The target is the flagellar FliJ protein from Priestia.

Target sequence: MTEKQKTRLEELMKQVVIERRSLSKKELKELHSLLAMEIAELEAQKKEANSDRFSLVVDIGFYKGMQKKVVKLQERKPLGQQLEDQIAFMEKAIQQMETESTQLKEKREQEQFYKQYEEKYNRDIDNVF

Starting antibody Fv, with heavy (HC) and light (LC) chains each numbered sequentially: VH: QVQLVQSGAEVKKPGSSVKVSCKASGYYDFPSQLHWVRQAPGQGLEWMGWIIIFNGNTQYNEKFKGRVTITADKSTSTAYMELSSLRSEDTAVYYCARGRAGFEYWGQGTTVTVSS VL: DIQMTQSPSSLSASVGDRVTITCKASQNINKALAWYQQKPGKAPKSLISSASKLQSGVPSRFSGSGSGTDFTLTISSLQPEDFATYFCQQDLLPTPTFGQGTKVEIK

Backbone model:
């Protein structure tokens, strides 16, 4: 990975893990690609020592867990978009519902996304220790 | 381009505590450990413990018998090491360090002097 | 814990000499061994990781070898800037441990 790619991976990871932001489809695709490259570098470093070095096992497990979560999010149609589409059919009478539905769904998906990442990360760490 | 910048030198009396900071920049908040290592004058390197900054998970060297506490502030990418009940033999340079294959990056060191 | 034992504890050498430092682990660590150089008043500098992988910017006169329990750091032709203390370290286990150090002095 280039230094620019490593910096970008860290920016996206900070947004997901610390700032708890929802990533766009484009950003999720970018994050998946950067995670794959970082995992490949870490697996190569593990092979150099011909051993399961503790720090590498921890990092590989974390990044693989993050990548699996990203794949799941890429496969889901956002709940807010599904409800917006349905409200658009019924809409002419329910304009307030359309706006409220969008805001509520985005907030709900963001909360679930962060919770899943936090649980998986902590479990991966605990399993290594 | 990782940098580890530590707080300044400290002079302490026996029985007191010291808290040393280490700010990481350029960065890795994820998920590698940040280690604390000390070196007494004319002596070798002694590992004290590690922390994973973003979740606060730690492990300590048993030698310090609960005298060491390592914490972090993930919003500033800063780790802290607090050593309590200081003794004269705790006089040392304290380093933070990190890396996935050995410690590739080291802080500049913080001299802690414990004297009567 | 894995104990790391270096030998010799110190040595005197001249510029141009071949210098060999050994490190012994109390149990098999495969190639999970790093070497550091430390000059007075400075933080340690990483020289070698994974027993034999030379770190970026480290001169090619430095080399590492070994696997399992016995490891060697070699400086093929000692230079004035190589007078320092050298440490080995295992990074296999969650609790890293260091050798006691080898001081390389001017003869």
């Amino acid at each position: 990975m280039t230094e620019k790619q490593k910096t970008r991976l860290e920016e996206l990871m900070k947004q997901v893990v610390i700032e708890r932001r929802s990533l766009s489809k484009k950003e999720l695709k970018e994050l998946h690609s950067l995670l794959a490259m970082e995992i490949a570098e870490l697996e190569a470093q593990k092979k150099e020592a011909n051993s399961d070095r503790f720090s590498l096992v921890v990092d590989i497990g974390f990044y693989k867990g993050m990548q699996k979560k990203v794949v799941k999010l890429q496969e889901r149609k956002p709940l807010g978009q599904q409800l917006e589409d349905q409200i658009a059919f019924m809409e002419k009478a329910i304009q307030q519902m359309e706006t409220e539905s969008t805001q509520l769904k985005e907030k709900r998906e963001q909360e679930q996304f962060y919770k899943q990442y936090e649980e998986k990360y902590n479990r991966d760490i605990d399993n290594v220790f | 381009q990782v940098q580890l910048v530590q707080s300044g030198a400290e002079v302490k009396k026996p029985g007191s505590s010291v808290k040393v900071s280490c700010k990481a920049s350029g960065y890795y908040d994820f998920p590698s450990q940040l280690h604390w290592v000390r070196q007494a004058p004319g002596q070798g390197l002694e590992w004290m413990g590690w922390i994973i900054i973003f979740n606060g998970n730690t492990q300590y060297n048993e030698k310090f018998k609960g005298r060491v506490t390592i914490t972090a502030d993930k919003s500033t990418s800063t780790a802290y090491m607090e050593l309590s009940s200081l003794r004269s033999e705790d006089t040392a340079v304290y380093y933070c360090a990190r890396g996935r294959a050995g410690f590739e990056y080291w802080g500049q060191g913080t001299t802690v002097t414990v004297s009567s | 814990d894995i104990q790391m034992t270096q030998s010799p504890s110190s040595l005197s050498a001249s510029v141009g000499d071949r210098v060999t430092i050994t490190c012994k682990a109390s149990q098999n660590i495969n190639k999970a061994l790093a070497w550091y150089q430390q000059k007075p008043g400075k933080a340690p500098k990483s020289l070698i990781s994974s027993a034999s992988k030379l770190q970026s910017g480290v001169p090619s006169r430095f080399s590492g070898s070994g696997s399992g329990t016995d490891f060697t750091l070699t400086i093929s032709s000692l230079q004035p800037e190589d007078f320092a203390t050298y440490f080995c370290q295992q990074d296999l286990l969650p609790t890293p441990t260091f050798g006691q150090g080898t001081k390389v002095e001017i003869k």

All structures and effects on binding here are computed predictions, not measurements.

Problem 1. Does LC K53R cost us anything in binding to the target?

Solution. No cost; predicted binding holds. In CDR-L2, LC K53 lies against target E48 and forms a salt bridge with it. Arginine keeps the charge but only grazes E48, suggesting that this bridge is dispensable. The starting design remains the template, the best design so far, on which each step builds.

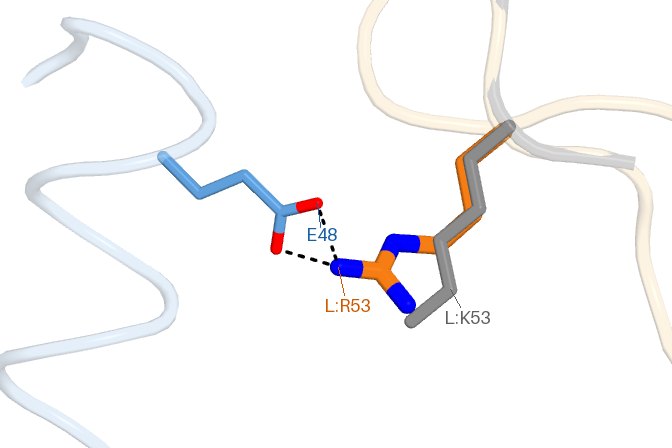
LC K53R beside target E48, with the old side chain gray, the new one orange and target residues blue. The close-ups each come from a single predicted structure, whose polar contacts are dashed; a bond that most other predictions lack is treated as absent in the text.

Problem 2. Does LC D91S+P94W compromise recognition of the target?

Solution. Yes, predicted recognition is compromised. In CDR-L3, LC D91 forms a salt bridge with target R53, and LC P94 rests against target F54. The mutant cannot be placed reliably on the target. Either the lost charge or tryptophan's bulk could be responsible. The template stays.

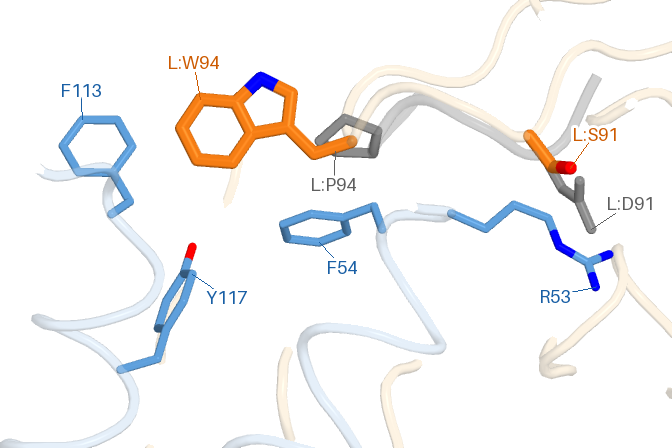
LC D91S+P94W with target R53, F54, F113 and Y117.

Problem 3. Does LC K31R strengthen binding to the target?

Solution. No, modelled binding stays about the same. LC K31, in CDR-L1, touches target A49, and their backbones share a hydrogen bond. With arginine the pose shifts and this position has no steady contact, so the link to A49 appears nonessential. The mutation is not kept.

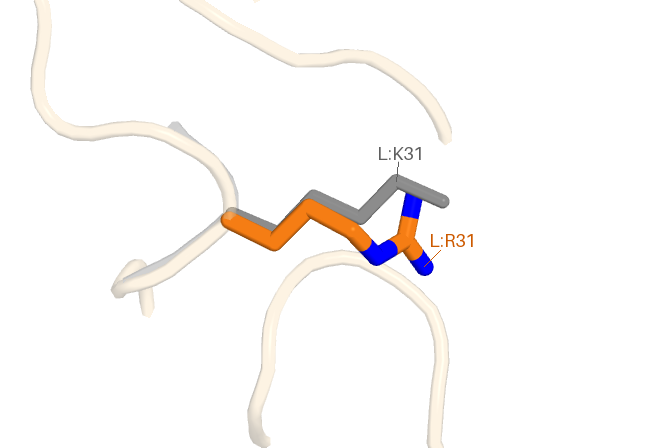
LC K31R, with the old binder laid onto the new pose.

Problem 4. Does HC S32F + LC D91A cost us anything in binding?

Solution. Yes, binding is predicted to weaken. The mutations remove the hydrogen bond from HC S32, in CDR-H1, to target D59, and the salt bridge from LC D91 to target R53. No dependable pose emerges. Suspicion again falls on losing the aspartate, although the large phenylalanine could also be at fault. We keep the template.

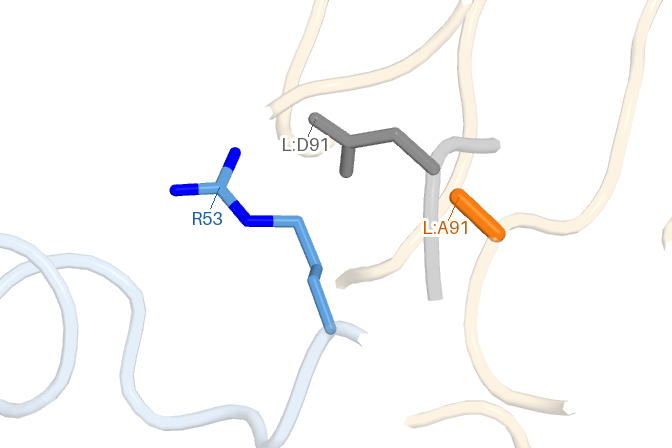
LC D91A beside target R53.

Problem 5. Does HC Y28H compromise recognition of the target?

Solution. No, computed recognition is essentially unaffected. HC Y28, in CDR-H1, leans on target E10. With histidine, a backbone hydrogen bond to E10 replaces that packing, apparently an even trade. The template is unchanged.

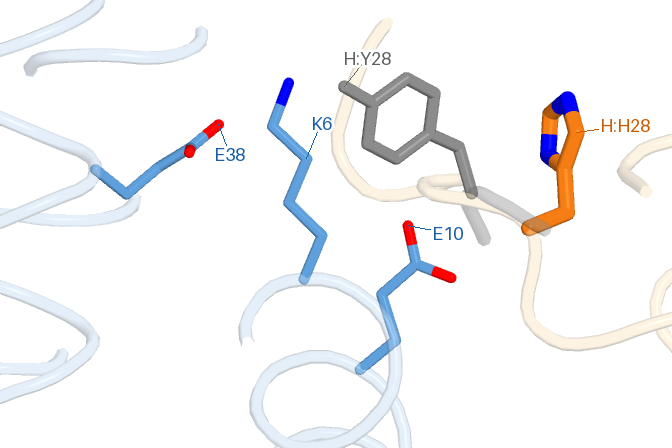
HC Y28H with target K6, E10 and E38.

Problem 6. Does HC Y28F + LC T95P strengthen binding?

Solution. No, predicted binding stays about level. Phenylalanine still lies against target E10, so the tyrosine hydroxyl seems unnecessary. LC position 95, in CDR-L3, has no steady target contact before or after. Elsewhere, HC Q33 takes over from HC S32 in hydrogen bonding to target D59, and HC H35 replaces HC Q33 against target F54. Neither mutation is kept.

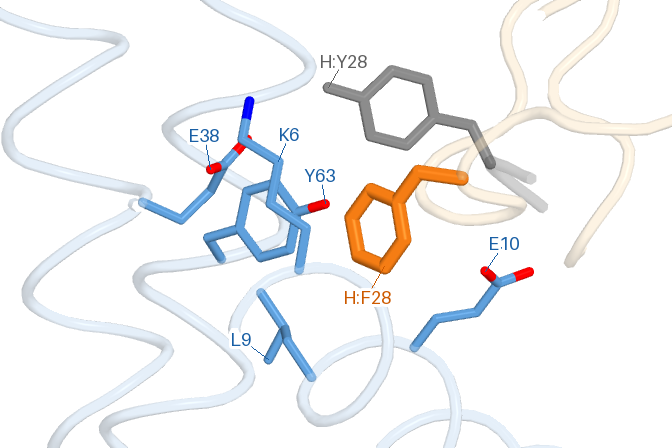
HC Y28F with target K6, L9, E10, E38 and Y63.

Problem 7. Does LC N30D cost us anything in binding?

Solution. No, binding is expected to hold. LC N30, in CDR-L1, hydrogen bonds to the backbone of target N50 and touches target S51. Aspartate, which lacks asparagine's side-chain donor, keeps only the S51 contact. The hydrogen bond seems to matter little, and the template stays.

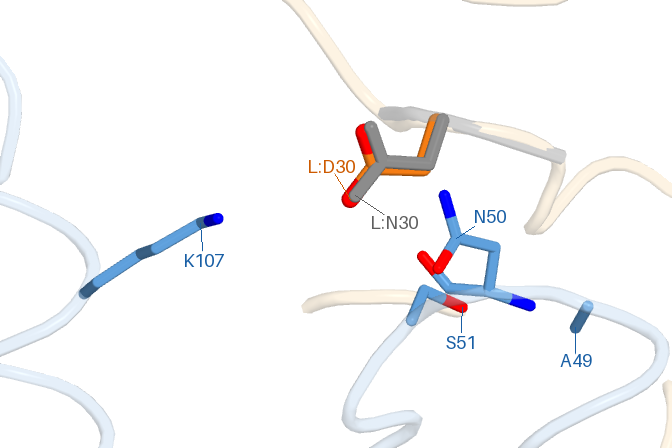
LC N30D with target A49, N50, S51 and K107.

Problem 8. Does HC S32G compromise recognition of the target?

Solution. No, predicted recognition improves. Glycine gives up serine's hydrogen bond to target D59 and makes no steady contact itself. However, HC R100 in CDR-H3, already salt-bridged to D59, now also presses against it. Removing the side chain may free the loop or let the arginine settle closer. This mutant becomes the template.

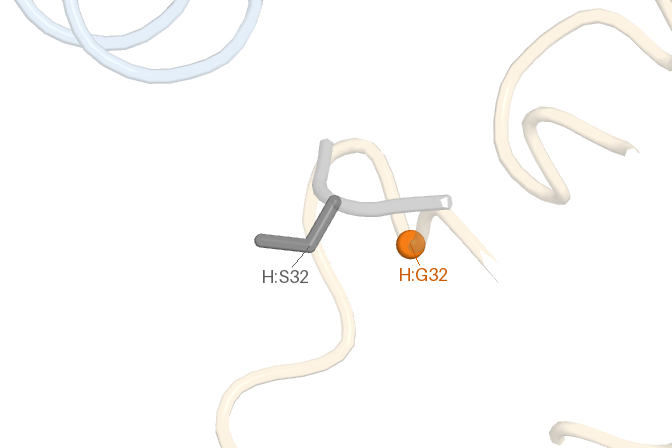
HC S32G, with the old binder laid onto the new pose.

Problem 9. Does HC F54L + LC S50W strengthen binding?

Solution. No, modelled binding gets much weaker. In CDR-H2, leucine still meets target V17 and F62, as HC F54 did. In CDR-L2, tryptophan keeps serine's contact with target A49 but loses its hydrogen bond to target R53. LC N30, K31 and A32 also lose their packing against target S51, A49 and R53. Tryptophan may wedge CDR-L1 away, though the smaller leucine could contribute too. Both are discarded.

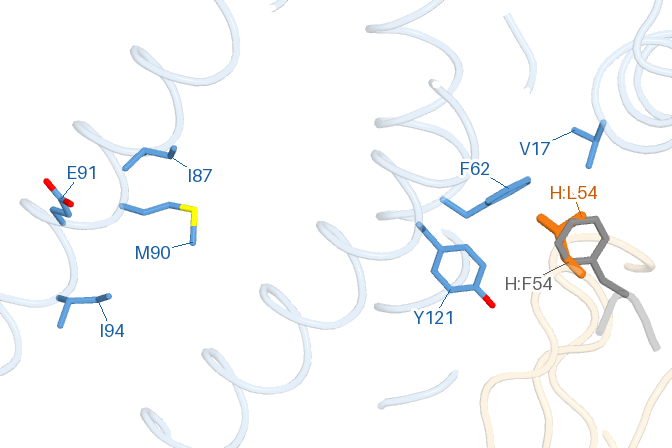
HC F54L with target residues including V17, F62 and Y121.

Problem 10. Does HC Y28N + LC L93I cost us anything in binding?

Solution. Yes, predicted binding drops. In this template HC Y28 lies against target K6 and E38. Asparagine instead makes a backbone hydrogen bond to target E10, and the pose shifts. LC L93, in CDR-L3, only brushes target F54 and Q110, and isoleucine brushes F54 alone. Since histidine and phenylalanine were tolerated earlier, HC position 28 may prefer a ring, but this step does not isolate that effect. The template stands.

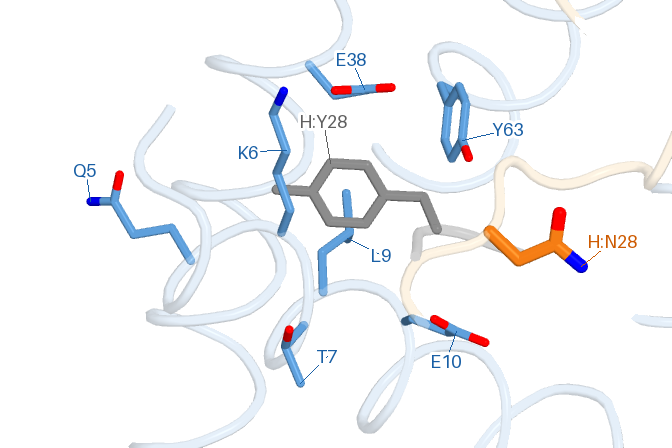
HC Y28N with target residues including K6, E10 and E38.

Problem 11. Does HC G102L + LC D91S compromise recognition?

Solution. Yes, computed recognition suffers. HC position 102, in CDR-H3, makes no steady target contact either way. Serine at LC 91 loses the salt bridge and close packing with target R53, and neighbouring LC L92 loses its backbone hydrogen bond to target F54. Every step removing LC D91 has fared worse, which suggests that it anchors CDR-L3, although another mutation always accompanied it. Neither change is kept.

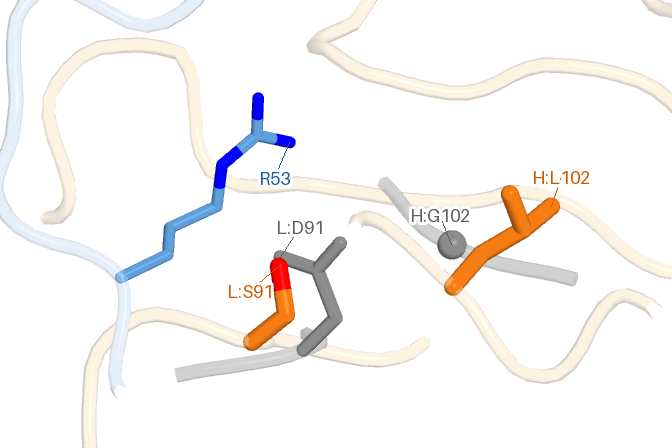
HC G102L + LC D91S with target R53.

Problem 12. Does HC F30E+P31T strengthen binding?

Solution. No, predicted binding is far weaker. In CDR-H1, HC F30 nestles among target M13, K14, V17 and F62, while HC P31 meets target D59 and F62. The mutant has no trustworthy pose. A charged glutamate probably suits this largely hydrophobic patch poorly, and replacing proline may also loosen the loop. We keep the template.

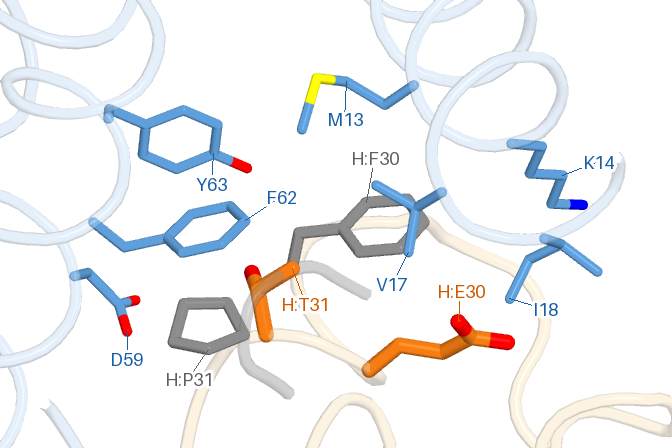
HC F30E+P31T laid onto the earlier pose, with target residues including M13, V17, D59 and F62.

Problem 13. Does HC P31F + LC S50A cost us anything in binding?

Solution. No, it gains predicted binding. Phenylalanine keeps proline's contact with target F62, leaves target D59, and reaches target M13, Y63 and M66. Alanine gives up the hydrogen bond to target R53 but fits against target E48 as well as A49. Either change in packing could explain the gain. Meanwhile, HC D29 now hydrogen bonds to target Y63 but sits near the like charges of target E38 and D59. Both mutations enter the template.

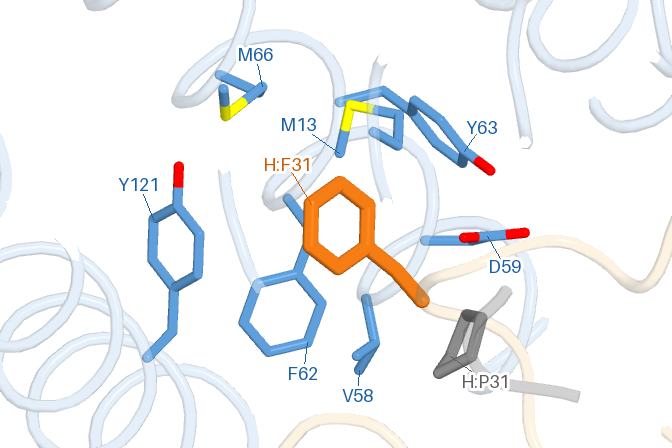
HC P31F with target residues including M13, F62, Y63 and M66.

Problem 14. Does HC R100N + LC K31W compromise recognition?

Solution. Yes, modelled recognition is severely compromised. HC R100 forms salt bridges with target E38 and D59 and lies along target L42 and Q45, while LC K31 contacts target A49. The mutant's pose is too uncertain to read. Short, neutral asparagine cannot replace those bridges, making it the likelier culprit, though tryptophan's bulk may also hurt. Both are discarded.

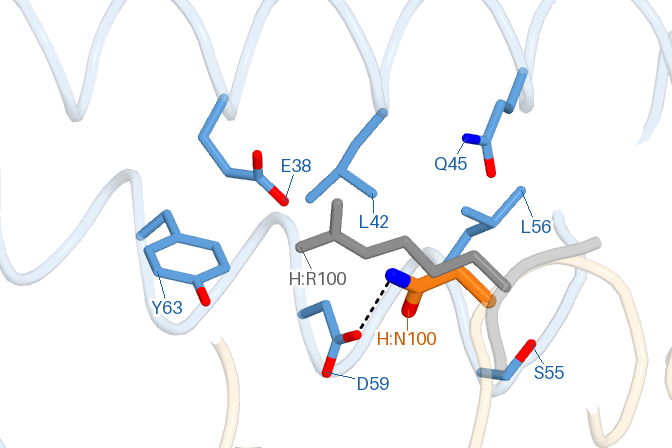
HC R100N with target residues including E38, L42, Q45 and D59.

Problem 15. Does HC D29N+F31P strengthen binding?

Solution. Yes, it is predicted to strengthen binding. In CDR-H1, asparagine removes the negative charge near target E38 and D59, and hydrogen bonds to target E10 instead of Y63. The restored proline gives up target M13, Y63 and M66 and touches target D59, F62 and Y121. HC Y27 also gains a hydrogen bond to target E3. Relief of repulsion is a plausible cause, but neither mutation is tested alone. Both are carried forward.

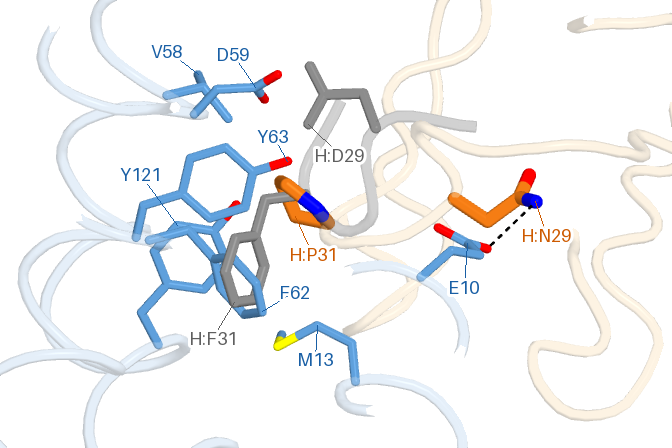
HC D29N+F31P with target residues including E10, D59, F62 and Y121.

The best design overall carries HC D29N+S32G + LC S50A, with HC position 31 back at its original proline. Its predicted binding is far better than that of the starting design, and its interface is modelled with confidence.

Final sequence: VH: QVQLVQSGAEVKKPGSSVKVSCKASGYYNFPGQLHWVRQAPGQGLEWMGWIIIFNGNTQYNEKFKGRVTITADKSTSTAYMELSSLRSEDTAVYYCARGRAGFEYWGQGTTVTVSS VL: DIQMTQSPSSLSASVGDRVTITCKASQNINKALAWYQQKPGKAPKSLISAASKLQSGVPSRFSGSGSGTDFTLTISSLQPEDFATYFCQQDLLPTPTFGQGTKVEIK

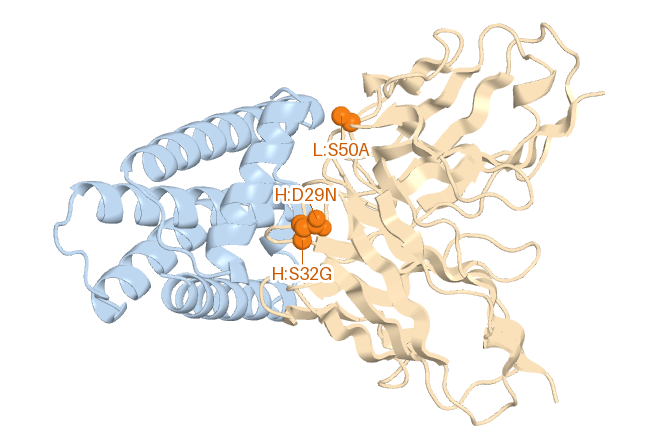
The final complex, with the target pale blue, the binder pale orange and side chains that differ from the start as orange spheres.

Against this target, the predictions favor two charged anchors: arginine at HC 100 for target E38 and D59, and aspartate at LC 91 for target R53. They also favor aromatic side chains at HC 30 and HC 54 on the hydrophobic surface around target V17 and F62, and perhaps a ring at HC 28. All of these preferences are inferred from paired mutations.

Around those positions, the predictions favor small or neutral residues: glycine at HC 32, the only gain traced to a single mutation, along with alanine at LC 50 and asparagine at HC 29. Both proline and phenylalanine at HC 31 appear in improved designs, and LC 30, 31 and 53 tolerate conservative changes. The models argue against removing either anchor, adding bulk at LC 50, putting charge into the hydrophobic patch, or leaving an acidic side chain beside target E38 and D59.